Designing a nanobody against Kitasatospora riboflavin kinase

The target, riboflavin kinase from Kitasatospora: MAPDPGSDVPPPAIYSGWLTRPATGAVHRATISIGTNPTFEDGPQVHTEVYCHDTSDDLYGEHVALWFVARIRDTVRFASVDELLLAVEADVRRSEALLDSARGRRVLAAAAR

The starting nanobody, numbered sequentially rather than by an antibody scheme: QVQLQESGGGLVQAGGSLRLSCAASGSLRYINEAGWYRQAPGKEREFVAAIRRNGGTNYADSVKGRFTISRDNAKNTVYLQMNSLKPEDTAVYYCAVTYVLYSSERYWGQGTQVTVSS

In silico complex, binder last:
């Protein structure tokens, strides 16, 4: 769950959300991964990864805002690419459904303010 | 089972060309980045080239201008065109991919040998 706006990120998980781009006013449907990289060499580090469903635009260096709608599931490591691809497809579908829900629309309305 | 399968390696004279292919048995739809790495005997695996989901490319300095990475989404295949080959390009070449949302995990092919004779 995305508890607070601002600089805080929610606990590690896969989330549904909106991505807003103040420079252009664009809004994108998103699925968001909040995680730690559990490699022994790197140690635990929190990182945020966003997949925009409707664009592959290069957002590098652009200021964006994330508006979390709902938690989808825990992040996990997969034994195979087949398992990974099935999970990504399922997460994106669930994110779409959450974005279209009353909750998703309320968050979008707040983000558009 | 989805796997990465490299092909196109072999023996070539210096100055020659080869085209490596990496066929993914699954869709490239959710690829974050696809790339090529190489490992010469007694050396660490090193980056060669990558292509990102948005089509942007990146190359190691040692291959820039000689190698071109591309992909064909309809064939689920990533290519490395290698021109003006040099003996120092001799290595096992590995295809590697990352996927969206889980991009900290890199998935590797089995490798294909490229040998450039002087």
């Amino acid at each position: 769950m995305a508890p607070d706006p601002g600089s805080d990120v929610p606990p590690p998980a896969i989330y549904s959300g909106w991505l807003t781009r103040p420079a252009t006013g664009a809004v994108h449907r998103a699925t968001i991964s909040i995680g730690t990289n559990p490699t022994f060499e790197d140690g635990p580090q929190v990182h945020t990864e966003v997949y925009c469903h409707d664009t592959s635009d290069d957002l590098y260096g652009e200021h964006v805002a994330l508006w979390f709608v709902a938690r989808i599931r825990d992040t996990v490591r997969f034994a195979s690419v087949d398992e990974l691809l099935l999970a990504v497809e399922a997460d994106v579908r669930r994110s779409e459904a959450l974005l279209d829900s009353a909750r998703g629309r309320r968050v979008l309305a707040a983000a558009a303010r | 089972q989805v796997q990465l399968q490299e092909s196109g390696g072999g023996l070539v004279q210096a100055g020659g060309s080869l085209r490596l292919s990496c066929a993914a048995s699954g869709s490239l739809r959710y690829i974050n980045e696809a790339g090529w790495y190489r490992q010469a005997p007694g050396k660490e695996r090193e980056f060669v080239a990558a292509i990102r989901r948005n089509g942007g490319t990146n190359y190691a300095d040692s291959v820039k201008g000689r190698f071109t990475i591309s992909r064909d989404n309809a064939k689920n295949t990533v290519y490395l065109q290698m021109n003006s080959l040099k003996p120092e390009d001799t290595a096992v070449y590995y295809c590697a991919v990352t996927y969206v949302l889980y991009s900290s995990e890199r998935y590797w092919g089995q490798g294909t040998q490229v040998t450039v004779s002087s």

All structures and binding outcomes described here were predicted by computer, and none was measured.

1. The first candidate carried the binder edits Tyr30Arg in CDR1 and Leu101Asn in CDR3, and the modelled interface deteriorated sharply. Tyr30 had lain against target Tyr51, Leu85, Val88 and Glu89, and Leu101 against target Thr31, Ser33 and Tyr51. No reliable pose emerged, perhaps because polar replacements suited these largely nonpolar contacts poorly. The starting design remained the incumbent.

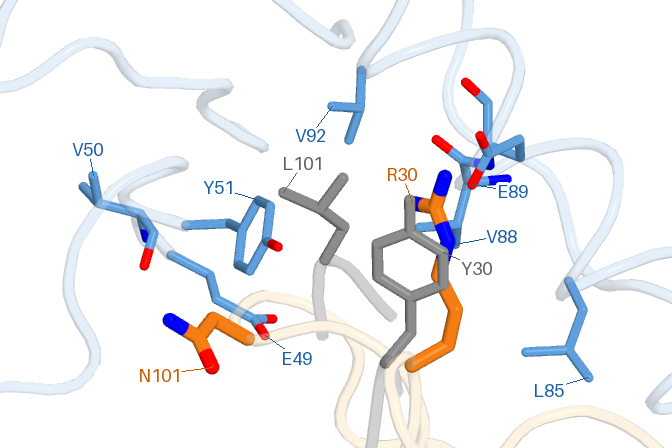
Tyr30Arg and Leu101Asn overlaid on the earlier pose, with old side chains gray, new ones orange and target residues, including Tyr51 and Val88, blue. Only one of the repeated predictions is pictured each time, with dashes for its possible hydrogen bonds; the text follows the consensus of the predictions, so the two can differ.

2. With Arg53Leu in CDR2 and Tyr99Leu in CDR3, the modelled interface deteriorated. Leu53 still touched target Tyr51 but lacked arginine's hydrogen bonds to that residue and the target Thr55 backbone. Leu99 kept target Leu84 and Leu85 but no longer reached Val81. Either shortened side chain could have been responsible.

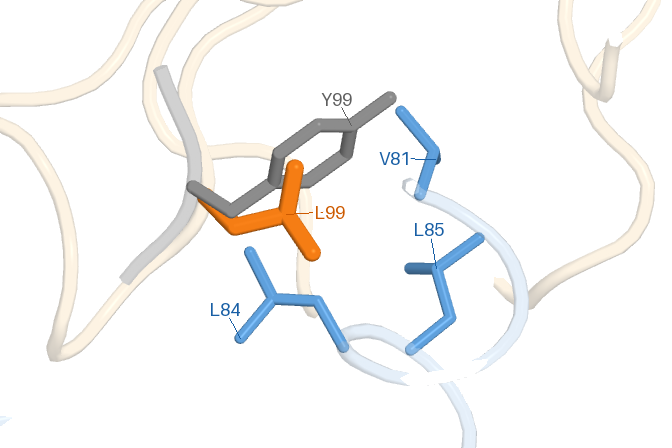
Tyr99Leu beside target Val81, Leu84 and Leu85.

3. Leu101Met and Tyr102His, both in CDR3, left the modelled interface essentially unchanged. The flexible methionine reached target Val88 but lost a backbone hydrogen bond to target Glu49. Histidine retained target Phe78 and Leu84 while giving up Ile14, Val88 and hydrogen bonds to Arg73 and Asp91. The incumbent stayed.

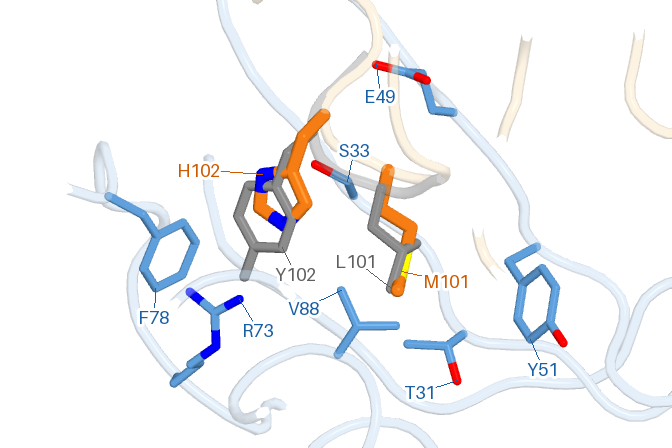
Leu101Met and Tyr102His among target Tyr51, Phe78 and Val88.

4. Pairing Tyr102His with Asn54Ser in CDR2 improved the modelled interface, making this candidate the incumbent. Histidine made the same contacts as in candidate 3. The smaller Ser54 touched target Asp58 but no longer target Ser56, and binder Arg52 gained a salt bridge to that aspartate. Serine may have made room for the charge pair.

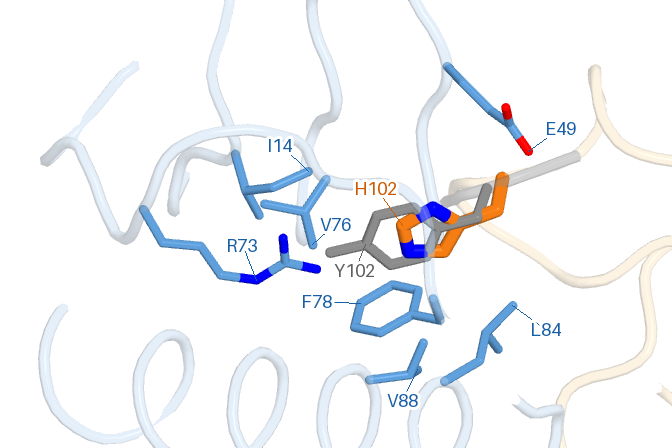
Tyr102His near target Arg73, Phe78 and Leu84.

5. The reversion Ser54Asn came with Val100Leu in CDR3, and the modelled interface deteriorated greatly. Asn54 hydrogen-bonded to target Asp58, but the binder's Arg52 salt bridge disappeared. Leu100 touched target Tyr51 as valine had, while binder Leu101 lost target Ile32 and Tyr51. Each larger side chain may have crowded a useful neighbour.

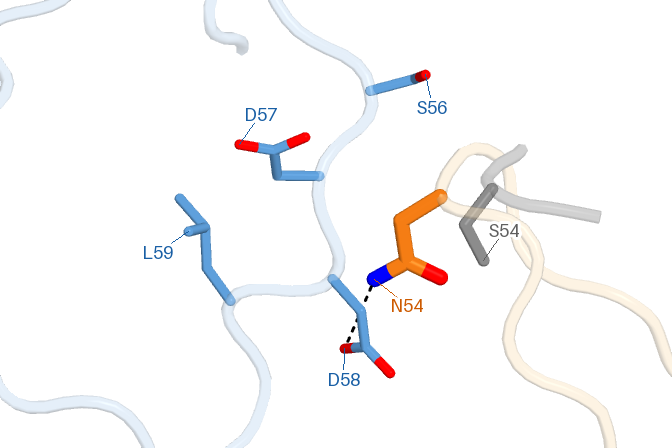
Ser54Asn beside target Ser56, Asp57 and Asp58.

6. Tyr30Trp in CDR1 and Tyr107Leu in CDR3 improved the modelled interface, and both entered the incumbent. Tryptophan kept tyrosine's packing partners, added target Val92 and hydrogen-bonded to target Glu89. Leu107 held target Val81 but lost Leu84, and binder Glu105 lost its salt bridge to target Arg77. Broader coverage of the target helix by the indole ring plausibly outweighed these losses.

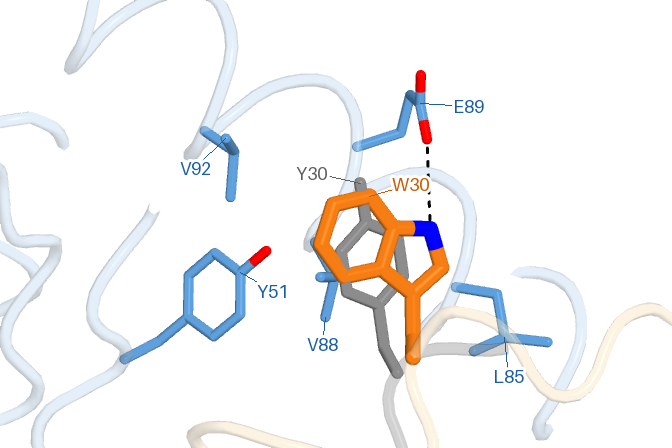
Tyr30Trp against target Tyr51, Leu85, Val88, Glu89 and Val92.

7. After Arg53Phe in CDR2 and Ser103Phe in CDR3, the modelled interface deteriorated severely. Arg53 had contacted target Tyr51 and Ser56 and hydrogen-bonded to the target backbone at Cys52 and Thr55, whereas phenylalanine only grazed that serine. Phe103 kept a backbone hydrogen bond to target Glu49 but, lacking a hydroxyl, lost the side-chain bond.

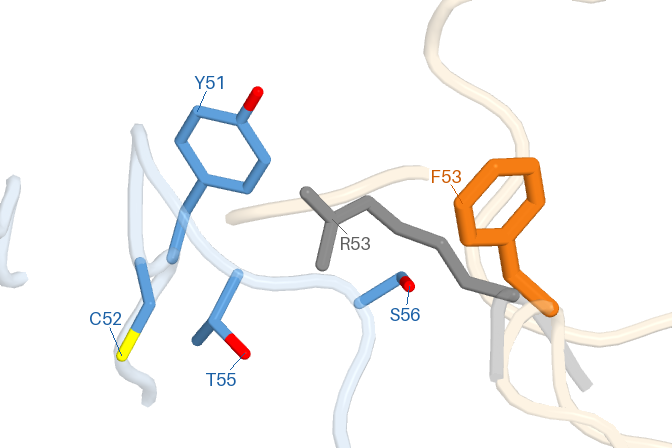
Arg53Phe near target Tyr51, Cys52, Thr55 and Ser56.

8. The CDR3 edits Leu101Arg and Ser103Leu made the modelled interface deteriorate steeply. The candidate could not be placed on the target with confidence, so its contacts were unknown. Plausibly, arginine put a charge where leucine had nestled against the target's strands, while Leu103 offered target Glu49 no polar side chain.

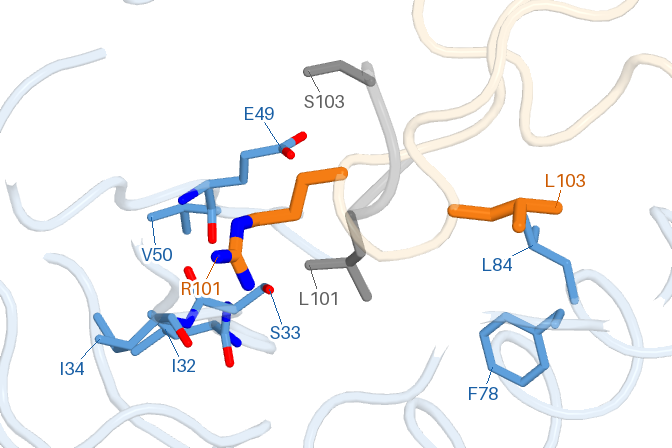
Leu101Arg and Ser103Leu overlaid on the earlier pose, near target Ser33 and Glu49.

9. This candidate combined Arg53Asn, Val100Leu, Leu101Phe and Ser103Lys, and its modelled interface deteriorated greatly. Asn53 scarcely reached target Tyr51, and Lys103 made no hydrogen bond to target Glu49 despite their opposite charges. Leu100 added target Val88, and Phe101 traded target Ile32 and Tyr51 for Ile14 and Glu49. No single edit could be blamed.

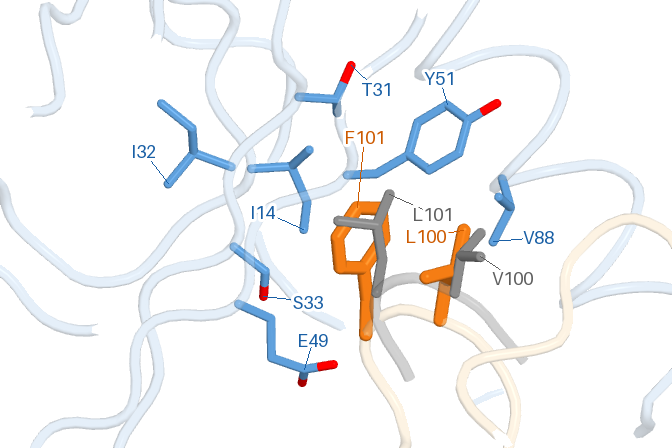
Val100Leu and Leu101Phe among target Ile14, Glu49, Tyr51 and Val88.

10. With Arg52Gly and Ser54Pro in CDR2, the modelled interface deteriorated. Glycine removed the salt bridge to target Asp58. Proline touched target Asp57 and Asp58, but binder Arg53 lost its hold on target Thr55 and Ser56. Both the missing charge and a stiffer loop could have contributed.

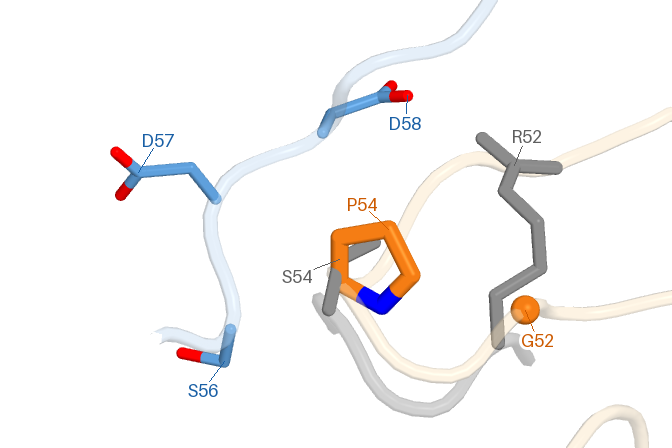
Arg52Gly and Ser54Pro beside target Ser56, Asp57 and Asp58.

11. Ser54Pro was next paired with the reversion His102Tyr, and the modelled interface deteriorated. Tyrosine recovered its original contacts, including hydrogen bonds to target Arg73 and Asp91, while binder Arg53 suffered the same losses as in candidate 10. That repetition suggested proline was disturbing CDR2, and tyrosine's extra contacts did not compensate.

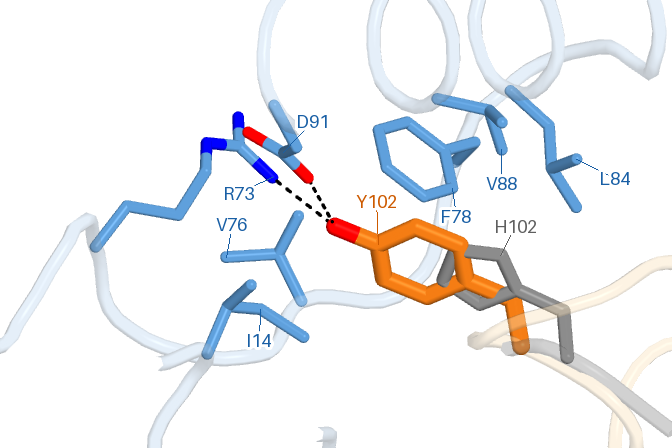
His102Tyr among target Ile14, Arg73, Phe78 and Asp91.

12. Ser103Phe and Glu105Thr in CDR3 caused the modelled interface to deteriorate. Thr105 settled against target Leu84, which glutamate had only brushed. Phe103 again exchanged serine's side-chain hydrogen bond for simple contact with target Glu49. This seemed the likelier cost, since a carboxylate generally prefers a hydroxyl to a nonpolar ring.

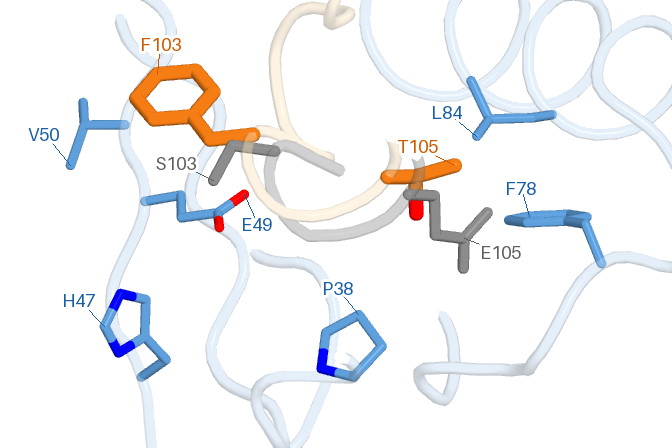
Ser103Phe and Glu105Thr near target Glu49, Phe78 and Leu84.

13. Following Leu101Thr and Ser103Asn, the modelled interface deteriorated sharply. The short threonine lost packing against target Ile32, Ser33 and Tyr51, although its backbone bonded to that serine. Asn103, though polar, did not reproduce the side-chain bond to target Glu49. The binder also shifted, suggesting that this stretch of CDR3 helped set its position.

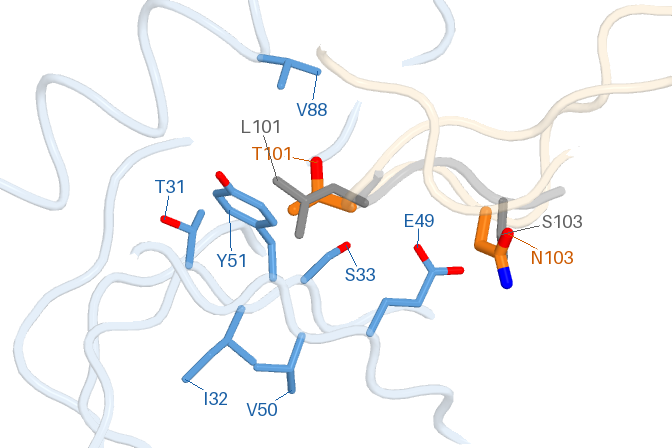
Leu101Thr and Ser103Asn near target Thr31, Ser33, Glu49 and Tyr51.

14. Ser54Asn joined Ser103Pro, and the modelled interface deteriorated severely. Proline, having neither a hydroxyl nor a backbone NH, lost both hydrogen bonds to target Glu49. Asn54 bonded to target Asp58, but binder Arg53 let go of target Thr55 and Ser56.

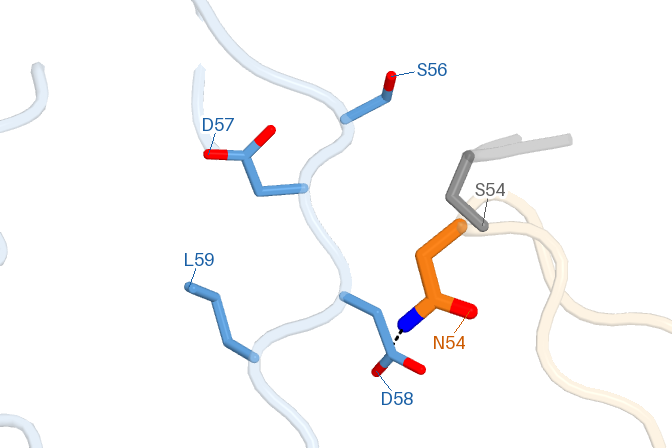
Ser54Asn alongside target Ser56, Asp58 and Leu59.

15. With His102Ile and Leu107Met in CDR3, the modelled interface deteriorated greatly. Isoleucine kept target Leu84 but lost Phe78, and binder Leu101 lost target Ile32. Met107 touched target Val81 just as leucine had. Losing the aromatic ring at binder position 102 was the likelier cause, though these modest contact changes hardly explained so large an effect.

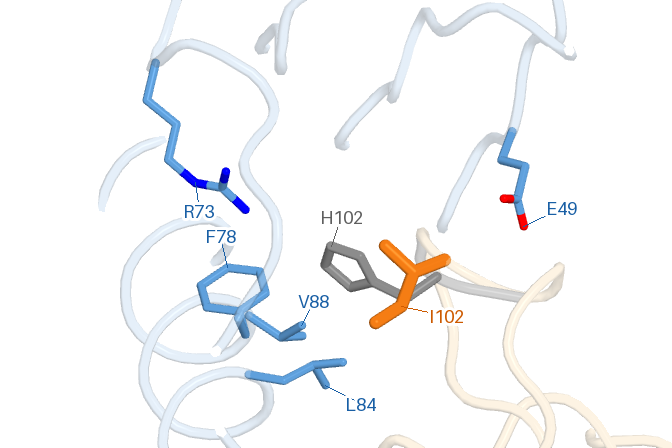
His102Ile near target Phe78, Leu84 and Val88.

16. Gly56Ser in CDR2 accompanied Tyr99Phe, Leu101Met and Glu105Ile in CDR3; the modelled interface improved, and this candidate became the incumbent. Phe99 kept tyrosine's contacts, Met101 exchanged target Ile32 for Val88, and Ile105 rested on target Leu84. Binder Ser56 only skimmed target Asp58. A better hydrophobic match to the helix may have helped, though no edit was isolated. Binder Arg53 lost its bond to target Thr55, so that bond appeared dispensable.

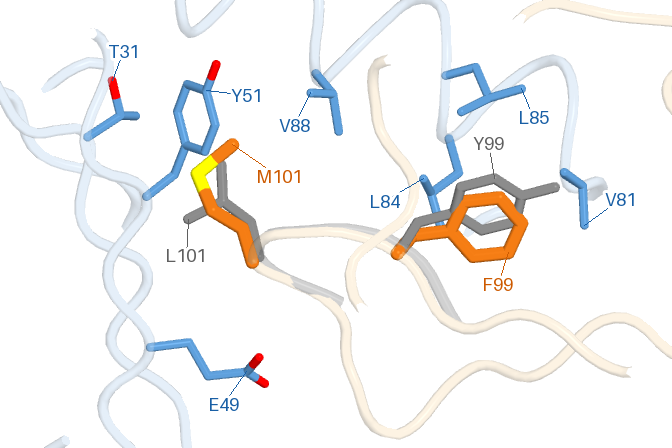
Tyr99Phe and Leu101Met among target Tyr51, Val81, Leu84, Leu85 and Val88.

Candidate 16 was the best design overall, with a confidently modelled interface that had improved greatly over the start. It carried Tyr30Trp, Asn54Ser, Gly56Ser, Tyr99Phe, Leu101Met, Tyr102His, Glu105Ile and Tyr107Leu.

Its sequence: QVQLQESGGGLVQAGGSLRLSCAASGSLRWINEAGWYRQAPGKEREFVAAIRRSGSTNYADSVKGRFTISRDNAKNTVYLQMNSLKPEDTAVYYCAVTFVMHSSIRLWGQGTQVTVSS

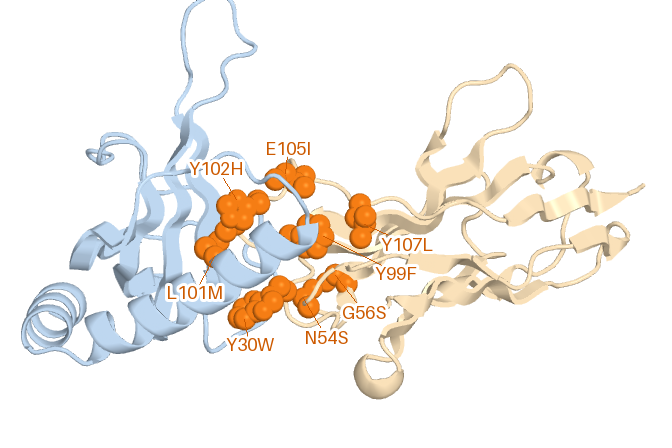
The final complex, with the target pale blue, the binder pale orange and side chains that differ from the start as orange spheres.

The predictions favored a binder that covered the target's hydrophobic helix face, from Val81 to Val92, together with nearby Tyr51 and Phe78. On the binder, this meant a large aromatic at position 30, an aromatic at 99, leucine or methionine at 101, and a ring at 102, where histidine sufficed. Aliphatic side chains at 105 and 107 were compatible with the same surface.

Around that patch, the predictions favored binder Ser103 hydrogen-bonding to target Glu49 through both backbone and side chain, and binder Arg52 pairing with target Asp58, supported by arginine at 53 and a small serine at 54. Binder Arg29 formed a salt bridge with target Glu89 but was never varied.

The predictions argued against replacing binder Ser103, Arg52 or Arg53, and against polar, charged or aromatic residues at 101, leucine at 100, isoleucine at 102, and proline or asparagine at 54. Because every candidate combined edits, these preferences remained inferences about individual positions.